# Shaping an antibody against DJ-1 homolog C

A tryptophan sits beside a phenylalanine on a helix of Protein DJ-1 homolog C (DJ1C) from Arabidopsis thaliana, with an arginine-bearing loop nearby. What does such a target ask of an antibody Fv?

Target sequence: KKVLVPIGYGTEEIEAVVLVDVLRRAGADVTVASVEQKLEVEGSSGTRLLADVLISKCADQVYDLVALPGGMPGAVRLRDCEILEKIMKRQAEDKRLYGAISMAPAITLLPWGLLTRKRTTGHPAFFGKLPTFWAVKTNIQISGELTTSRGPGTSFQFALSLAEQLF

Starting design: VH: EVQLVQSGAEVKKPGASVKVSCKASGYTFTDYYIHWVRQAPGQGLEWIGGINPDTGNTVYRRKFQGRVTMTADTSTSTVYMELSSLRSEDTAVYYCARDYTEGMDVWGQGTLVTVSS VL: DVQVTQSPSSLSASVGDRVTITCRSSQSLVDSTGDTYLSWYLHKPGKAPQLLIYEVSNRFSGVPDRFSGSGSGTDFTLTISSLQPEDFATYYCMQYIQFPYTFGQGTKVEIK

Predicted complex (target, then binder):
């Protein structure tokens, strides 16, 4: 099972690292891709993260799961990456799994148009930006192929839910 | 089994209010949305609005805005729709229906509301 | 608001006939992921409406395979391949891509 975890400047370290660690321990082939111009990126709390590849190398790959960490401005960096947007839209069109935690549902997925009729949760501070009728306050929310979660405190639950869906 | 059971028929005078209940069973109440749809005699189906029972957030069709209030009581797994300032045109059968990924898949049995002088 | 219009408003048919009902929306019902939000309901007087088809072509659980849906974008079709006695009813399409949800005006299928 192939998994893409994109990261960028200001990515939430807990969310990214827990995703990668849990999914690799479950037996997934996880690629960490930088959306920046270099492999090393600084997370939202100052931790230096080293990606496996640049996102440009992922453009033509097919993933069983694409999982987005949050963080500020990490979620904005992901939102503004055209290559990642294309990967995610293809993921959704092909009915393959994708996920977003914390700020990523509201900041990254919503502008891409990926939340139509999706039952979603997200970071409490950004809850009001989610489509009001559809949003929920669960720790983990599955809506079709999309899984969303709230933040660093639910990172393990999020990653375990994705691993269960993959395997 | 999944069920939505509505309160009984109501007869009201113009200007009054009516409150219809919709009790859910057989599933996790806060996992689904509830919508209200009505059918007046000789007419088609008309969506009134909906509620998210997890948050209490609602959406209403514009023509009912200001006259309709939907609420949810999670302790009893019940949704209510209150329609005020009733007119003869509000005479209809009112249905609740739950909504998720498959559209409106389970419906209540309907509640006839008759508004007459 | 999204409008949906059904054709015909009524039709007469015999048991065993193939019946086709069309639904046209005033704008595309396709989202950015390629999903299309058009559903079909069956309604008999004195009964609750019943979901037949969701997302254009997916039969709801328990719906006989003589019911099928097709279409794309703004033009949709419900087909009953061999009409049965229990199929005489009024049929509605509904768009649910955005609020307010809107139904077609209905198509009454009557016994000839």
């Amino acid at each position: 099972k192939k998994v893409l975890v994109p990261i960028g400047y200001g990515t939430e370290e807990i969310e990214a690292v827990v995703l990668v660690d849990v999914l690799r321990r479950a037996g997934a082939d996880v690629t960490v891709a930088s959306v920046e111009q270099k492999l090393e990126v600084e997370g939202s709390s100052g931790t230096r993260l080293l990606a496996d590849v640049l996102i440009s190398k992922c453009a033509d790959q097919v993933y069983d799961l694409v999982a987005l960490p949050g963080g500020m401005p990490g979620a904005v960096r992901l939102r503004d990456c055209e290559i990642l947007e294309k990967i995610m839209k293809r993921q959704a069109e092909d009915k393959r799994l994708y996920g977003a935690i914390s700020m990523a549902p509201a900041i990254t997925l919503l502008p891409w148009g990926l939340l139509t009729r999706k039952r979603t949760t997200g970071h409490p501070a950004f809850f009001g930006k989610l489509p009001t009728f559809w949003a929920v306050k669960t720790n983990i929310q599955i809506s079709g192929e999309l899984t969303t979660s709230r933040g660093p405190g639910t990172s393990f639950q999020f990653a375990l839910s994705l691993a269960e869906q993959l395997f | 089994e999944v069920q939505l059971v509505q309160s009984g028929a109501e007869v009201k005078k113009p200007g009054a209010s009516v409150k219809v209940s919709c009790k859910a069973s057989g599933y996790t109440f806060t996992d689904y949305y509830i919508h209200w749809v009505r059918q007046a005699p000789g007419q088609g189906l008309e969506w009134i609005g909906g509620i998210n029972p997890d948050t209490g957030n609602t959406v209403y069709r514009r023509k009912f805005q200001g006259r309709v209030t939907m609420t949810a009581d999670t302790s009893t797994s019940t949704v209510y729709m209150e329609l005020s300032s009733l007119r003869s045109e509000d005479t209809a059968v009112y249905y609740c229906a739950r909504d998720y990924t498959e559209g409106m898949d389970v419906w209540g049995q309907g509640t006839l509301v008759t508004v007459s002088s | 608001d999204v409008q949906v219009t059904q054709s015909p408003s009524s039709l007469s048919a015999s048991v065993g006939d193939r019946v086709t009902i069309t639904c046209r929306s005033s704008q595309s019902l396709v989202d950015s992921t390629g999903d299309t939000y058009l559903s079909w309901y069956l309604h008999k007087p004195g009964k609750a409406p019943q979901l037949l088809i969701y997302e254009v072509s997916n039969r709801f659980s328990g719906v006989p395979d003589r019911f099928s849906g097709s279409g794309s974008g703004t033009d949709f079709t419900l087909t009953i391949s061999s009409l049965q006695p229990e199929d005489f009813a009024t049929y509605y399409c509904m768009q649910y891509i955005q609020f307010p949800y809107t139904f077609g005006q209905g198509t009454k299928v009557e016994i000839k």

Nothing here is measured in a lab: structures and outcomes alike are computed. Residues marked heavy or light are the antibody's, numbered sequentially along each chain; all others are the target's. Each round edits the best design so far, called the reference.

## 1. Heavy Asn57Tyr and Thr101Asp

Heavy Asn57, in CDR-H2, rests against Thr132, while heavy Thr101, in CDR-H3, has no lasting target contact. So if I introduce these edits, does predicted binding go down?

No, it holds steady, and the reference stays. Heavy Tyr57 spans Thr132 and Phe133, and heavy Asp101 grazes Ser143 and Gly144. Among other shifts, Arg119 gains a salt bridge to heavy Asp31 but loses its hydrogen bond to heavy Tyr33, so gains and losses may cancel.

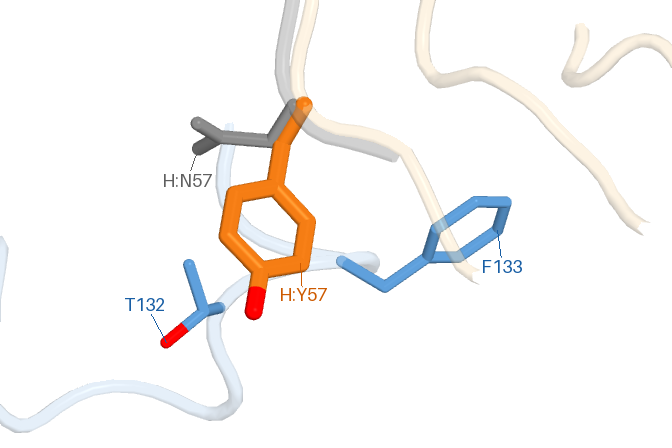
Heavy Asn57Tyr beside Thr132 and Phe133, with the old side chain gray, the new one orange and target residues blue. These views use one predicted model apiece and draw its polar contacts as dashes; the discussion ignores those that don't recur across predictions.

## 2. Light Thr33Ser

Light Thr33, in CDR-L1, touches Ala92 and Leu114. Does trimming it to serine help or harm predicted binding?

Neither, really, so threonine stays. Serine keeps Ala92 but lets go of Leu114, suggesting that the missing methyl group contributes little.

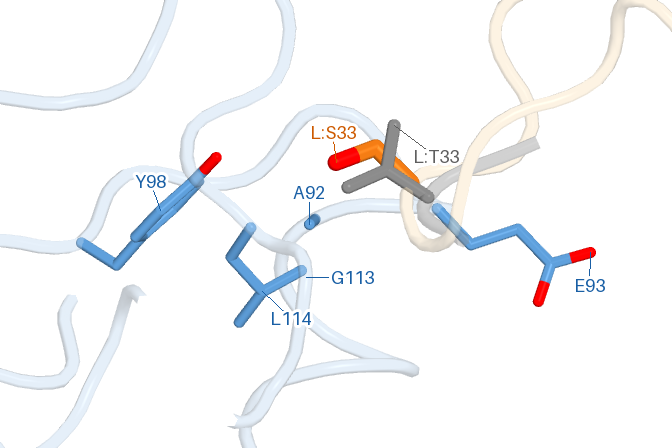
Light Thr33Ser near Ala92, Gly113 and Leu114.

## 3. Heavy Met104Phe and Val106Tyr

Neither of these CDR-H3 residues engages the target steadily. Would making both aromatic be a step backward?

No, the prediction is more like standing still, and the reference is unchanged. The rings make no lasting target contact either, which probably explains it.

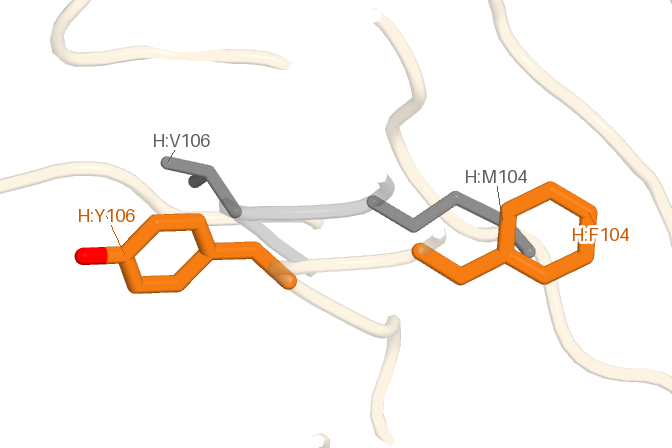
Heavy Met104Phe and Val106Tyr, with no target residue close enough to draw.

## 4. Heavy Thr30Asp, Met104Phe and Val106Tyr

Take the same pair and add an edit at heavy Thr30, in CDR-H1, whose backbone hydrogen-bonds to Arg119. Does this give the target a stronger partner?

Yes, a stronger one is predicted, and all three edits enter the reference. Comparison with round 3 points to heavy Asp30, at least alongside those rings. Its backbone bond is unchanged, so the contacts do not explain the gain; longer-range attraction to the positive Arg119 might.

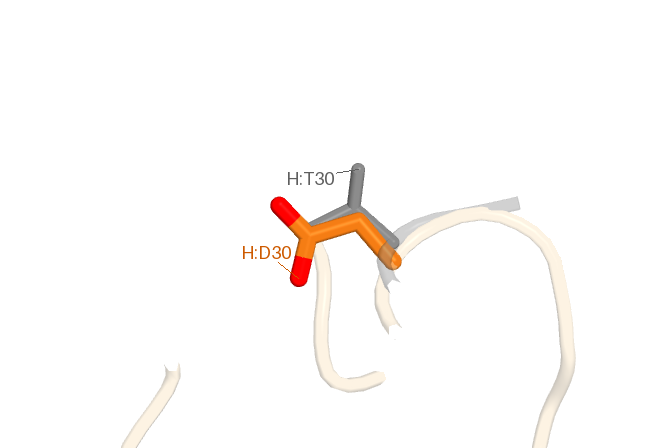
Heavy Thr30Asp, with no target residue close enough to draw.

## 5. Heavy Asp30Thr and Thr101Tyr

Heavy Asp30 holds Arg119 through its backbone, and heavy Thr101 now brushes Arg117. Might this variant be expected to bind more poorly?

No, binding should be similar, and neither edit is kept. The backbone bond survives, while heavy Tyr101 lies against Ser143 and hydrogen-bonds to it and to the Gly144 backbone. These additions may offset the lost charge.

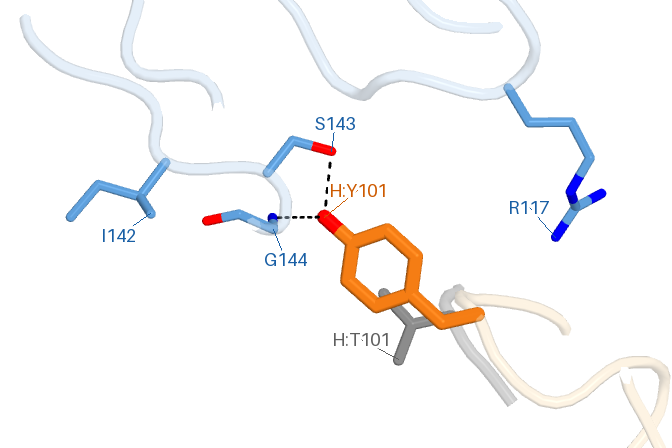
Heavy Thr101Tyr with Arg117, Ile142, Ser143 and Gly144.

## 6. Heavy Asp30Thr and Val59Ile

Heavy Asp30 bonds to Arg119, and heavy Val59, in CDR-H2, leans on Phe133. If I remove the charge and enlarge the valine, does predicted binding go down?

Yes, it drops, and the reference stands. Both positions keep their partners, and light Tyr101 even gains contact with Trp134. The lost charge is a plausible cause, though this round cannot separate the edits.

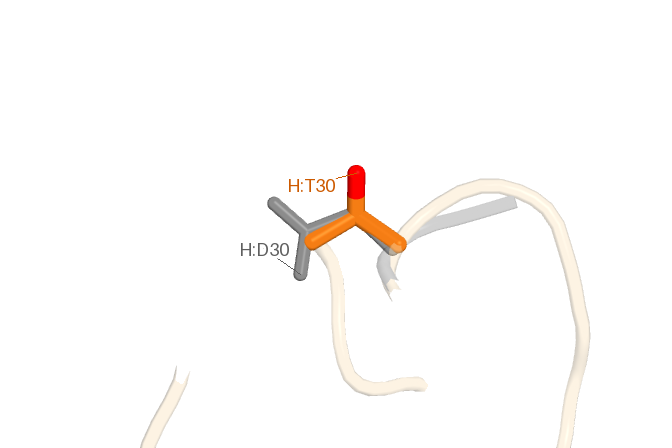
Heavy Asp30Thr, with no target residue close enough to draw.

## 7. Heavy Asp30Thr and light Phe99Trp

Now pair that same edit to Arg119's partner with a larger ring at light Phe99, which sits against Phe133 and Trp134 from CDR-L3. Does this help or harm?

It slightly harms predicted binding, so both edits are set aside. Light Trp99 meets the same aromatic pair, and heavy Tyr100 gains a hydrogen bond to Ser143. Again the missing negative charge may be the cost.

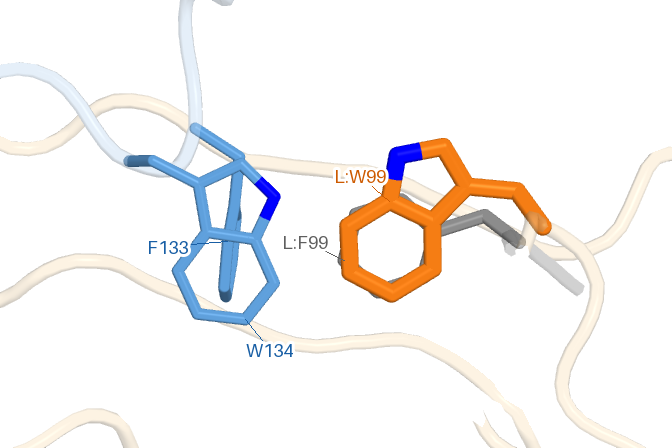
Light Phe99Trp beside Phe133 and Trp134.

## 8. Heavy Val59Ile and Thr101Pro, light Ser32Asn and Phe99Trp

Heavy Val59 touches Phe133, heavy Thr101 skims Arg117, light Ser32 in CDR-L1 meets Gly113, and light Phe99 lies on the aromatic pair. Would changing all four be a step backward?

No, it is a predicted step forward, and this becomes the reference. Light Asn32 keeps Gly113, reaches Lys89 and hydrogen-bonds to the Trp112 backbone, while the other edited positions keep their partners. Heavy Tyr100 trades its backbone bond to Arg117 for a hydrogen bond to Ser143. The amide's reach may help, and proline may stiffen CDR-H3, but no single edit can claim the credit.

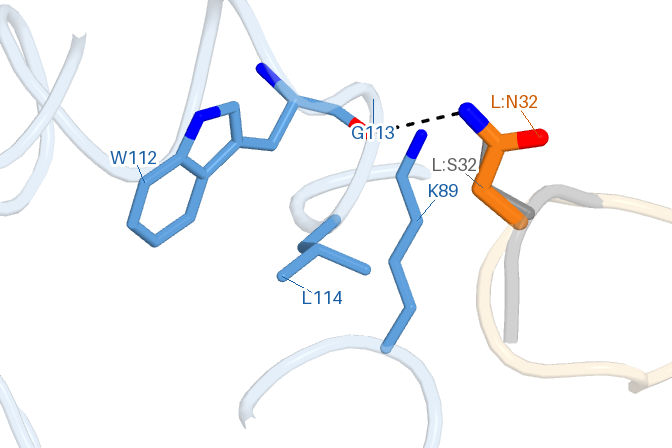
Light Ser32Asn with Lys89, Trp112, Gly113 and Leu114.

## 9. Light Asp35Met and Trp99Lys

Light Asp35, in CDR-L1, forms a salt bridge with Lys95, and light Trp99 covers Phe133 and Trp134. Do methionine and lysine make a stronger partner than the reference?

No, a far weaker one is predicted, and both are discarded. The antibody can no longer be placed reliably, so its new contacts are unknown. Removing a salt bridge could hurt, as could putting a positive charge against aromatic rings on an already basic surface.

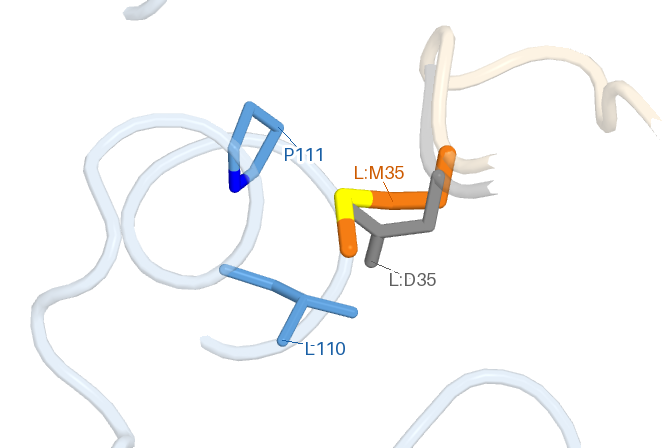
Light Asp35Met near Leu110 and Pro111, with the old binder laid onto the new pose.

## 10. Light Trp99Phe

Light Trp99 still rests on Phe133 and Trp134. Might returning it to phenylalanine be expected to weaken binding?

No, binding should be similar, and the reference keeps tryptophan. The smaller ring touches the same pair, so either aromatic seems sufficient.

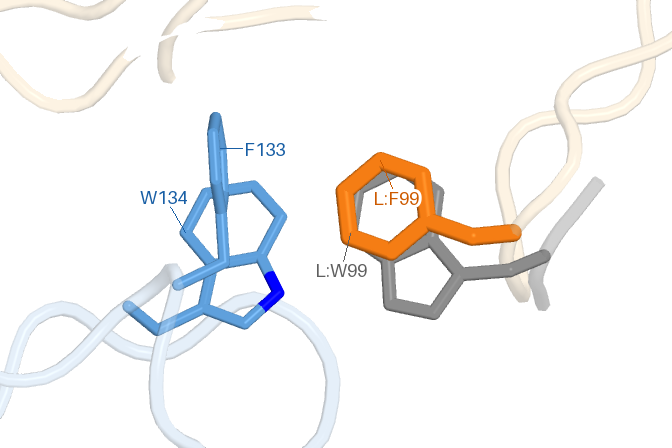
Light Trp99Phe beside Phe133 and Trp134.

## 11. Heavy Asp99Tyr and Tyr100Leu

In CDR-H3, heavy Asp99 forms a salt bridge with Arg117, while heavy Tyr100 lies along Arg119 and hydrogen-bonds to Ser143. If I replace both, does predicted binding go down?

Yes, it drops steeply, and the reference stays. No trustworthy bound arrangement emerges. Arg117 presumably misses its countercharge, though the lost ring beside Arg119 may matter too.

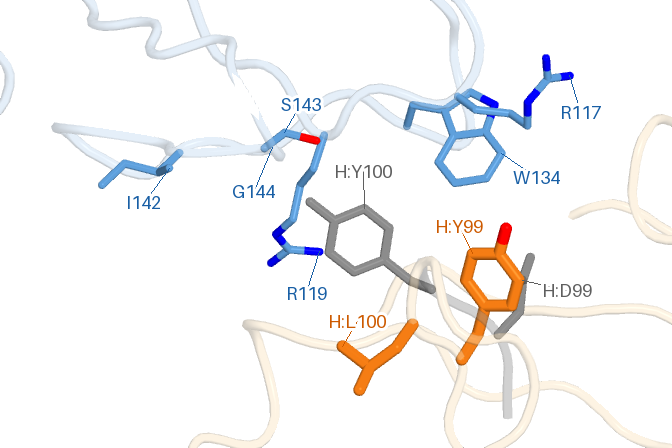
Heavy Asp99Tyr and Tyr100Leu with Arg117, Arg119, Trp134 and Ser143.

## 12. Heavy Ile34Met and light Trp99Phe

Heavy Ile34, in CDR-H1, has no regular contact with the target; light Trp99 touches the aromatic pair. Do these edits help or harm predicted binding?

They help slightly, and both join the reference. Light Phe99 keeps the same contacts and is neutral alone in round 10, which points to heavy Met34. It has no steady target contact either, but may adjust how its neighbor, heavy Tyr33, meets Arg119, Phe133 and Trp134.

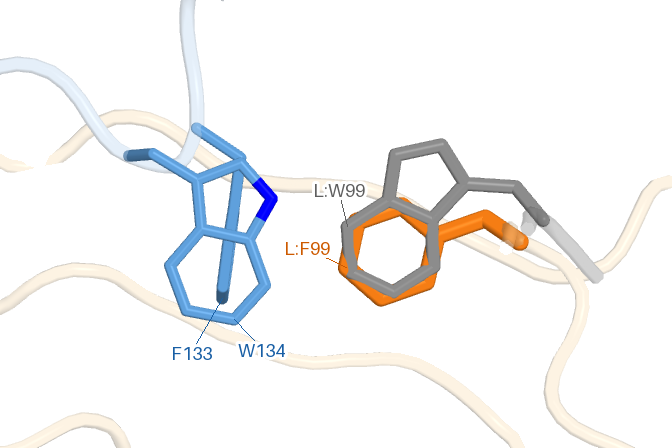
Light Trp99Phe against Phe133 and Trp134.

## 13. Heavy Tyr100Phe

Heavy Tyr100 contacts Arg119 and hydrogen-bonds to Ser143. Would removing its hydroxyl be a step backward?

No, predicted binding stands still, and tyrosine remains. Phenylalanine loses both contacts and only grazes Arg117, while heavy Asn57 gains a bond to the Thr132 backbone. The tyrosine's contacts appear dispensable, or else are compensated.

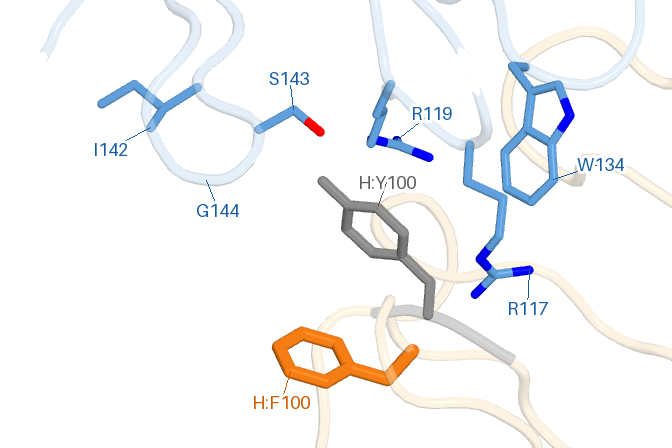
Heavy Tyr100Phe with Arg117, Arg119, Trp134 and Ser143.

## 14. Heavy Asp30Thr and Met34Ile, light Phe99Trp

Heavy Asp30 bonds to Arg119, heavy Met34 lacks a steady target partner, and light Phe99 meets the aromatic pair. Do these reversals give the target a stronger partner?

No, a weaker one is predicted, so none is kept. The edited positions contact what they did before, but among other shifts heavy Pro101 loses its backbone bond to Arg117 and light Tyr37 leaves Thr116. The result fits the inferred value of heavy Asp30 and Met34.

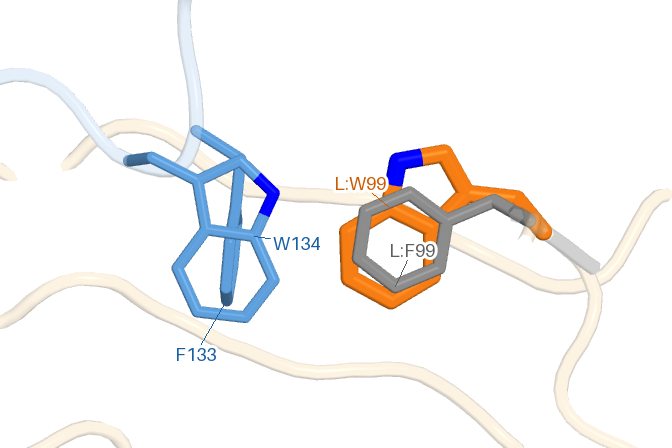
Light Phe99Trp next to Phe133 and Trp134.

## What does this target want?

The best design comes from round 12 and is predicted to bind far better than the start, with a confidently modelled interface. It carries heavy Thr30Asp, Ile34Met, Val59Ile, Thr101Pro, Met104Phe and Val106Tyr, plus light Ser32Asn.

Final design: VH: EVQLVQSGAEVKKPGASVKVSCKASGYTFDDYYMHWVRQAPGQGLEWIGGINPDTGNTIYRRKFQGRVTMTADTSTSTVYMELSSLRSEDTAVYYCARDYPEGFDYWGQGTLVTVSS VL: DVQVTQSPSSLSASVGDRVTITCRSSQSLVDNTGDTYLSWYLHKPGKAPQLLIYEVSNRFSGVPDRFSGSGSGTDFTLTISSLQPEDFATYYCMQYIQFPYTFGQGTKVEIK

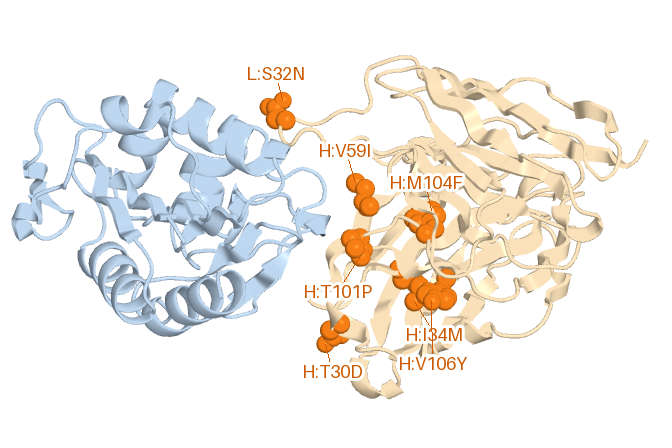
The whole final complex, with the target pale blue, the binder pale orange and side chains that differ from the start as orange spheres.

The predictions favor acids facing the target's bases: heavy Asp99 for Arg117, light Asp35 for Lys95, and heavy Asp30 and Asp31 by Arg119. Around Phe133 and Trp134 they favor aromatic and hydrophobic side chains: heavy Tyr33, heavy Ile59, and phenylalanine or tryptophan at light 99. Heavy Met34 seems a small indirect help, while light Asn32, heavy Pro101 and heavy Ile59 are supported only as part of a group.

Extra contacts alone promise no predicted gain. Avoid giving up heavy Asp30 without compensation. Above all, avoid replacing a salt-bridging aspartate together with an interface aromatic, the combination behind both of the largest predicted losses.